The target is a (2Fe-2S)-binding protein from Pseudomonadota: MPIVTFHKNGQTYRDEVAPKSNLVVRAGIKAYPYPHLQYQCGMGKCATCATRVLSGAEHLPPPNWKEKKQLGERLDQGWRLTCQLWIEHDIELQQD

The starting binder is an antibody Fv, with each chain numbered sequentially: VH: QITLKESGPTLVKPTQTLTLTCTFSGFSLDEYDVYVSWIRQPPGKALEWLASIFPDDDKIYNPSLKSRLTVTKDTSKNQVVLTMTNMDPVDTATYYCARSNFDMVDYWGQGTLVTVSS VL: DIQMTQSPSSLSTSVGDRVTITCRASQDSHIDVAWYQQKPGKAPKLLIYDDVHLGSGVASRFSGSGSGTDFTFTISSLQPEDVATYFCQQHYLFIATFGQGTKLEIK

None of these binders has been made or tested, so every structure and binding effect here is a prediction.

Problem: In which direction do heavy Y32S and D103G together push binding?

Solution: Upward, by prediction. The starting binder has no reliable placement on the target, whereas this variant settles with heavy Ser32 against target Trp86. Heavy Gly103, in CDR-H3, makes no lasting contact. Smaller side chains may give the loops room to fit, but neither mutation can be credited alone. Both enter the parent sequence, the running best on which each new variant is built.

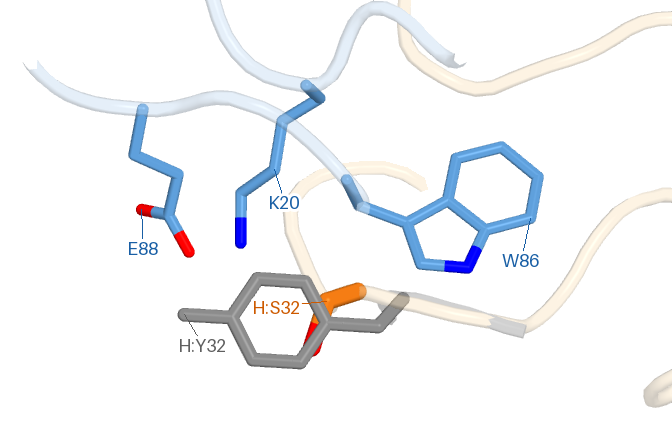
Heavy Y32S near target Lys20, Trp86 and Glu88, with the old side chain gray, the new one orange and the target residues blue. Here and below, any dashes link polar atoms that lie close in one sampled model; the text follows the consensus of the predictions, so the two can differ.

Problem: If we swap in heavy F54I, does the binder hold onto the target any differently?

Solution: Yes, it is predicted to lose hold. Heavy Phe54, in CDR-H2, rests against target Val25 and Trp86, and with isoleucine the binder has no dependable pose. Both side chains are hydrophobic, so the broad, flat ring is probably what matters. Phe54 stays.

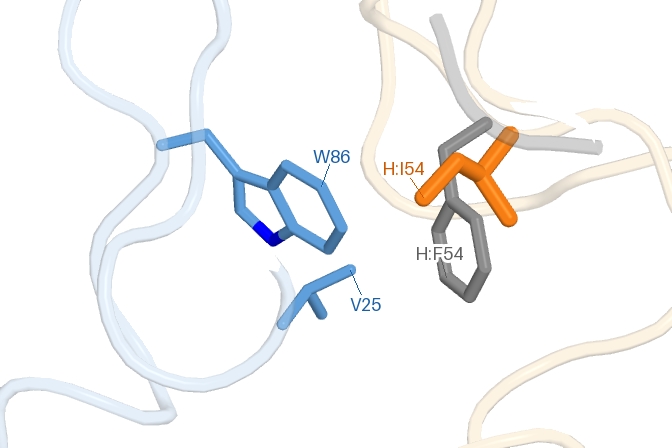
Heavy F54I beside target Val25 and Trp86.

Problem: Are heavy S32F and D56V together likely to help or harm binding?

Solution: They are expected to harm it. In the parent sequence, heavy Ser32 touches target Trp86, while heavy Asp56 lies against target Lys20 and Ser21 and hydrogen-bonds to the latter. With both polar side chains made hydrophobic, the binder cannot be placed with confidence. Either mutation could be responsible, and neither is kept.

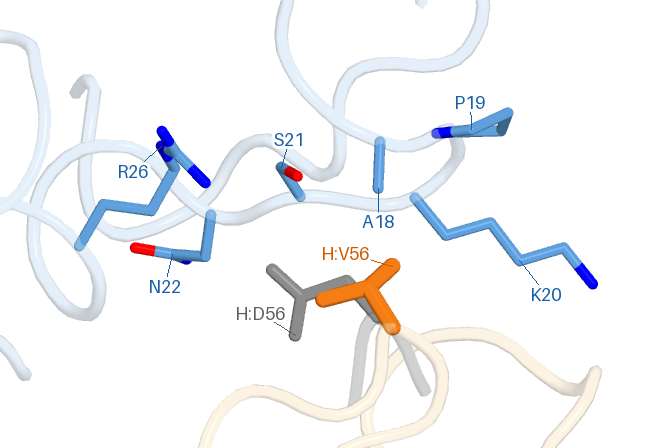
Heavy D56V with target Ala18 through Asn22 and Arg26.

Problem: Does heavy D56S tend to improve or spoil binding?

Solution: It improves predicted binding greatly. Heavy Ser56 still touches target Ser21, though it gives up aspartate's hydrogen bond there and the contact with target Lys20. Those losses do not explain the gain. One possibility is that a small, neutral side chain is easier to bury against this loop than a carboxylate, which holds water tightly. D56S joins the parent sequence.

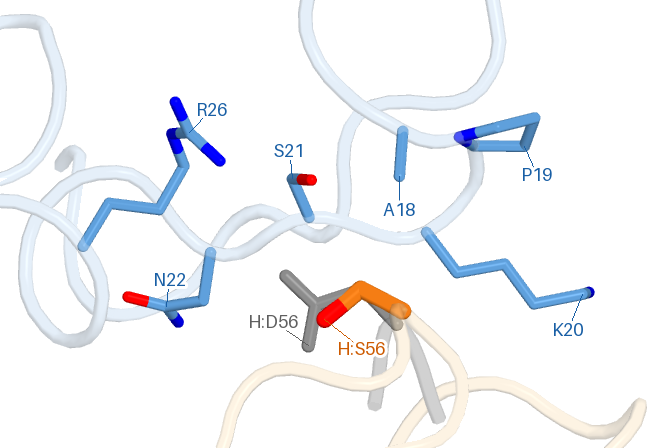
Heavy D56S with target Ala18 through Asn22 and Arg26.

Problem: Real talk, is heavy P55W good or bad news for binding?

Solution: Bad news, as modelled binding suffers. Tryptophan meets target Lys20 just as proline does, and heavy Ile60 gains a contact with target Val25. The cost may lie in the shape of CDR-H2, where proline restricts the backbone. Pro55 stays.

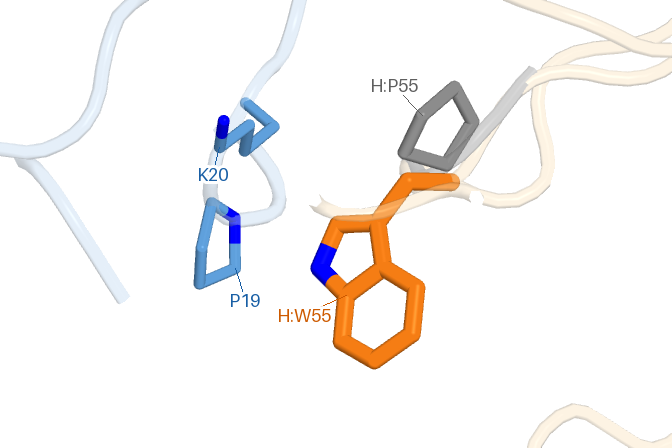
Heavy P55W beside target Pro19 and Lys20.

Problem: In which direction does heavy Y35W push binding?

Solution: Upward, in the prediction. Heavy Tyr35, in CDR-H1, has no stable contact, but tryptophan reaches target Trp86, plausibly because its double ring spans the gap. Elsewhere, heavy Phe102 picks up target Met43 and light Phe94 picks up target Val24, while light His53 leaves target Trp65. Y35W is carried forward.

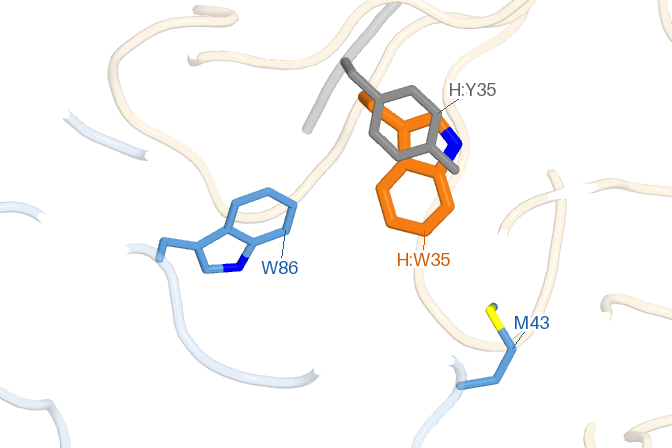
Heavy Y35W with target Met43 and Trp86.

Problem: If we swap in heavy V36A, does the binder hold on any differently?

Solution: Yes, it is predicted to hold on better. Neither valine nor alanine at this CDR-H1 position is in steady contact with the target. Nearby, however, heavy Asp33 goes from leaning on target Trp86 to hydrogen-bonding with it, which suggests that the smaller residue lets the loop settle differently. V36A joins the parent sequence.

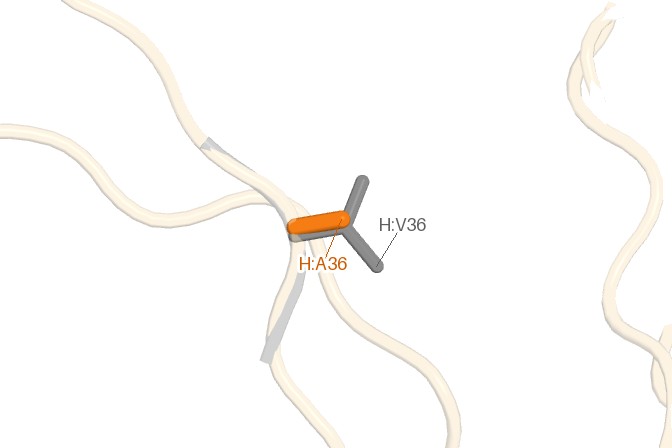
Heavy V36A, with no target residue close enough to draw.

Problem: Is heavy F54I likely to help or harm binding in the updated parent sequence?

Solution: It is expected to do severe harm. Isoleucine keeps phenylalanine's contacts with target Val25 and Trp86, and heavy Asp33, Trp35 and Ile60 add packing on that same patch. But light Tyr92 comes away from target Gln40 and Cys41, and light Leu93 loses its backbone-to-backbone hydrogen bond with target Cys41. The ring may seat the Fv so that both chains can engage at once. Phe54 is retained.

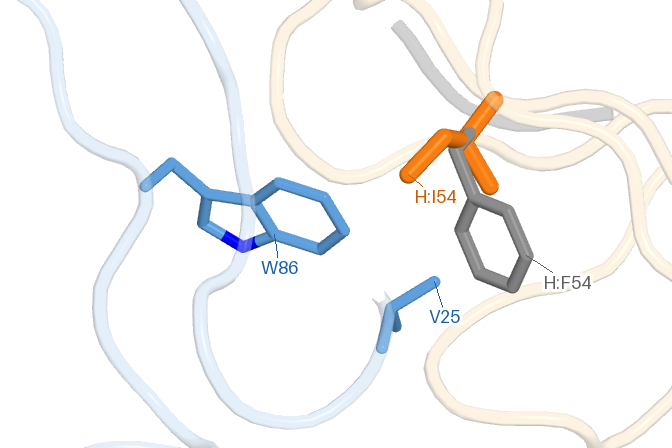
Heavy F54I in the updated parent sequence, beside target Val25 and Trp86.

Problem: Does light S29I tend to improve or spoil binding?

Solution: It tends to spoil computed binding. Light Ser29, in CDR-L1, only grazes target Cys41, and isoleucine does no more than brush target Gln40 and Cys41. Meanwhile, light Tyr92 and Leu93 lose their packing on Gln40 and Cys41, respectively. The branched side chain may crowd neighboring CDR-L3, and serine stays.

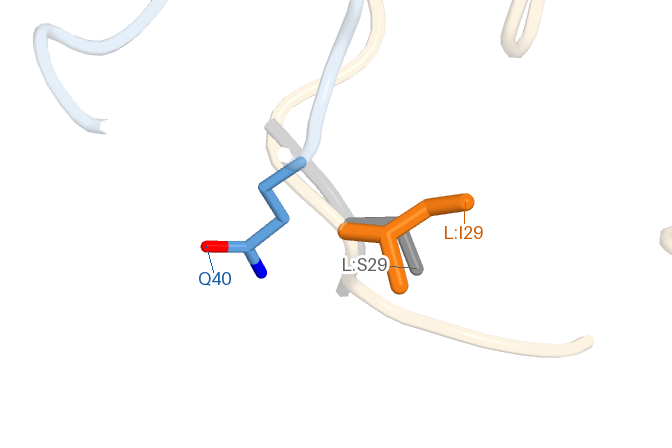
Light S29I near target Gln40.

Problem: Plainly put, are heavy D33Y and light I31E together good or bad news?

Solution: Bad news, with predicted binding falling. Heavy Tyr33 trades aspartate's hydrogen bond to target Trp86 for packing. Light Glu31 lies against target Met43, a nonpolar partner for a charged group, where isoleucine skims target Lys45. Light Asp32 also loses its salt bridge to target Lys66, and light Tyr92 and Leu93 lose packing on target Gln40 and Cys41, respectively. The two effects cannot be separated, and both mutations are dropped.

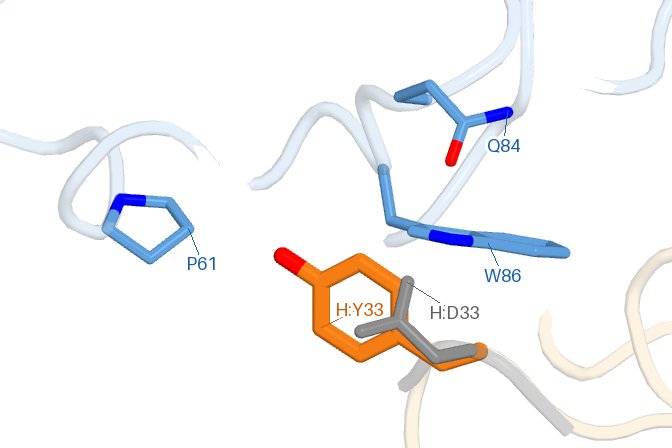
Heavy D33Y with target Pro61, Gln84 and Trp86.

Problem: In which direction does heavy S56L push binding?

Solution: Sharply downward, by prediction. Leucine reaches target Ala18 and Lys20 as well as serine's partner, Ser21, and new contacts form elsewhere with target Ile29 and Trp65. Yet heavy Pro55 loses target Lys20, and heavy Trp35 shifts from target Trp86 to Met43. Extra bulk seems to displace useful contacts, consistent with a preference for something small and neutral here. Ser56 stays.

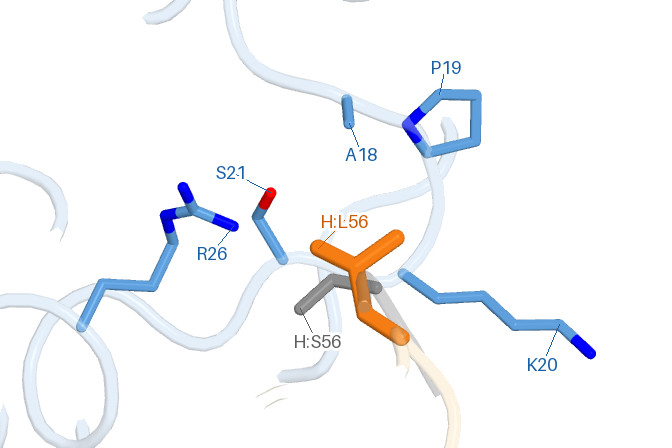
Heavy S56L with target Ala18 through Ser21 and Arg26.

Problem: If we swap in light Y92H, does the binder hold on any differently?

Solution: Not really, as the modelled hold is about the same. Light Tyr92, in CDR-L3, sits against target Gln40 and Cys41, while the smaller histidine only just reaches them. Close packing by this ring therefore appears dispensable on its own. The parent sequence keeps tyrosine.

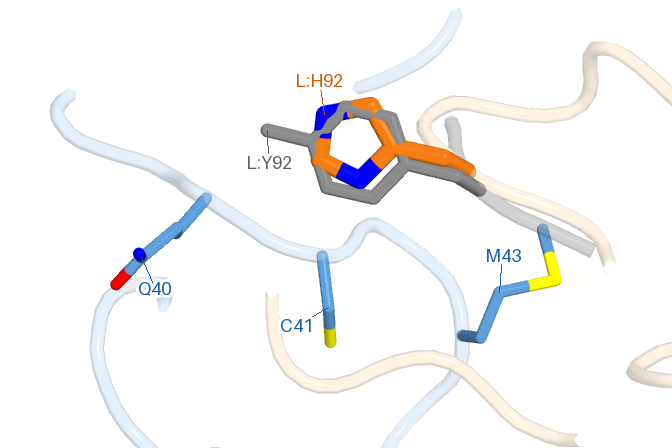
Light Y92H beside target Gln40, Cys41 and Met43.

Problem: Is light G55Y likely to help or harm binding?

Solution: It is expected to be neutral. Neither glycine nor tyrosine at this CDR-L2 position makes a persistent target contact, so the added ring probably lies outside the interface. The mutation is not kept.

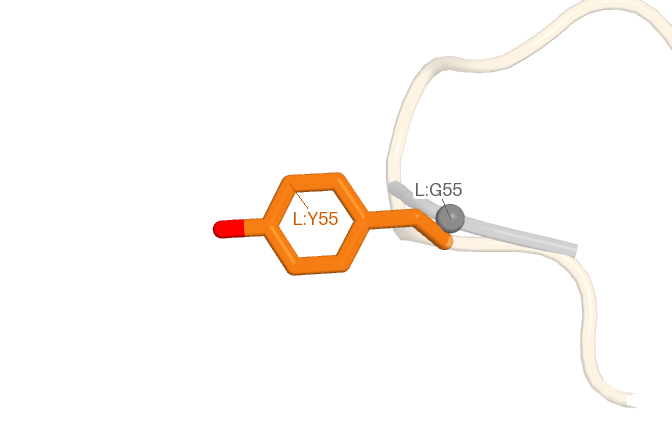
Light G55Y, with no target residue near enough to show.

Problem: Does light H91F tend to improve or spoil binding?

Solution: It seems to do neither in the prediction. Both side chains rest on target Met43 from CDR-L3, suggesting that the flexible methionine accepts either a polar or a nonpolar ring. His91 stays.

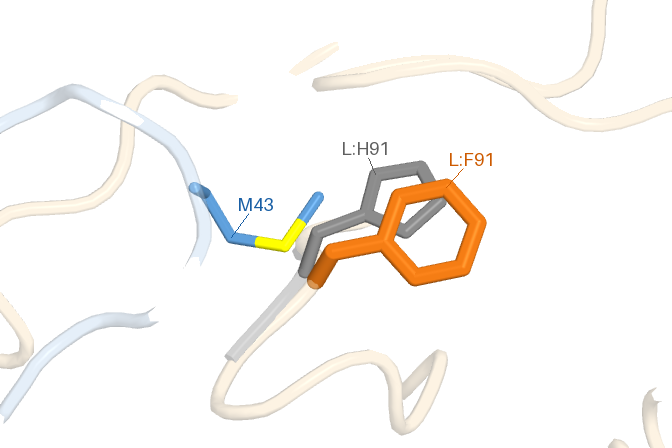
Light H91F beside target Met43.

Problem: Real talk, is heavy D58I good or bad news for binding?

Solution: Bad news, since computed binding drops. Heavy Asp58, in CDR-H2, touches target Ile29, and isoleucine adds target Val25 and Arg26. Across the interface, though, light Tyr92 loses its packing on target Gln40, as does light Leu93 on target Cys41. A closer fit on this helix may tip the binder away from that loop. Asp58 stays.

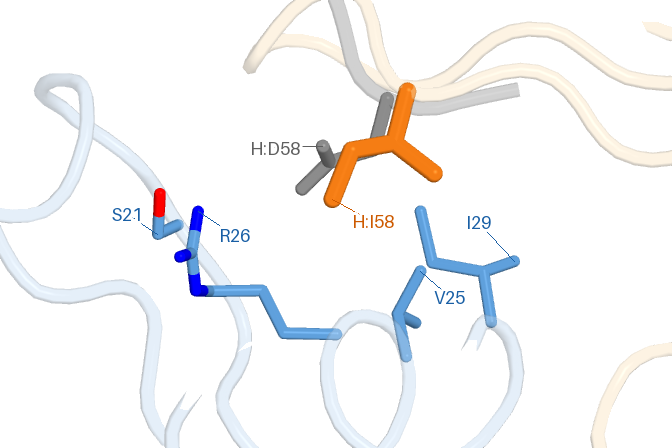
Heavy D58I with target Ser21, Val25, Arg26 and Ile29.

Problem: In which direction do light Y92P and F94R together push binding?

Solution: Far downward, by prediction. Light Pro92 keeps neither of tyrosine's contacts with target Gln40 and Cys41. Light Arg94 hydrogen-bonds to the backbone of target Gln40 but abandons phenylalanine's patch of target Val24, Val25 and Gly42. Light His30 and Leu93 also lose packing on target Cys46 and Cys41, respectively, although light Ile31 gains target Met43. Proline may distort CDR-L3, arginine may suit the nonpolar patch poorly, or both. Neither is kept.

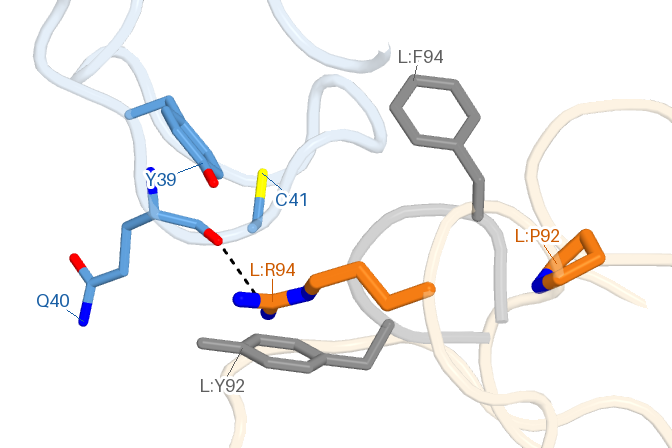
Light F94R and Y92P near target Tyr39, Gln40 and Cys41, with the old binder laid onto the new pose.

Problem: If we swap in light I31L, does the binder hold on any differently?

Solution: Not really, with predicted binding much as before. Isoleucine and leucine are alike in size and chemistry, and each only brushes target Lys45 from CDR-L1. The parent sequence is unchanged.

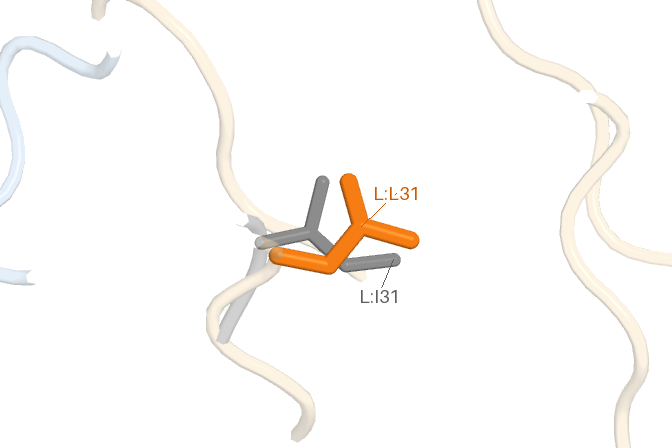
Light I31L, with no target residue within drawing distance.

The best design overall carries heavy Y32S, Y35W, V36A, D56S and D103G. It has a confidently modelled interface and is predicted to bind far better than the start: VH: QITLKESGPTLVKPTQTLTLTCTFSGFSLDESDVWASWIRQPPGKALEWLASIFPSDDKIYNPSLKSRLTVTKDTSKNQVVLTMTNMDPVDTATYYCARSNFGMVDYWGQGTLVTVSS VL: DIQMTQSPSSLSTSVGDRVTITCRASQDSHIDVAWYQQKPGKAPKLLIYDDVHLGSGVASRFSGSGSGTDFTFTISSLQPEDVATYFCQQHYLFIATFGQGTKLEIK

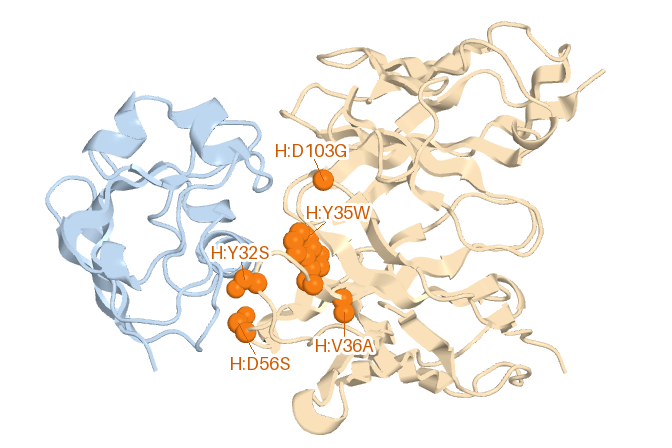
The final complex, with the target pale blue, the binder pale orange and the side chains that differ from the start as orange spheres.

The predictions favor a binder that surrounds target Trp86 with aromatic rings. Heavy Trp35, Phe54 and Phe102 supply them, with Phe54 also covering target Val25 and Phe102 reaching target Met43, Cys83 and Gln84. Small or polar residues complete the heavy side: Ser32 and a hydrogen-bonding Asp33 at target Trp86, Ala36 behind the interface, Pro55 at target Lys20, a neutral Ser56 at target Ser21 and Asp58 at target Ile29.

On the light chain, the favored design sets hydrophobic Phe94 against target Val24 and Val25 and pairs the Leu93 backbone with that of target Cys41. Light Asp32 forms salt bridges with target Lys45 and Lys66, and light Asp51 with target Lys45, though no variant changes either acid. Similar side chains are tolerated at light positions 31, 91 and 92.

The predictions argue against trading the heavy Phe54 ring for isoleucine, and against larger hydrophobic residues at heavy 55, 56 and 58 or light 29. Several such variants gain contacts locally while loosening CDR-L3 from the target's Cys41 loop, so favor side chains that fit their own site and leave both chains seated.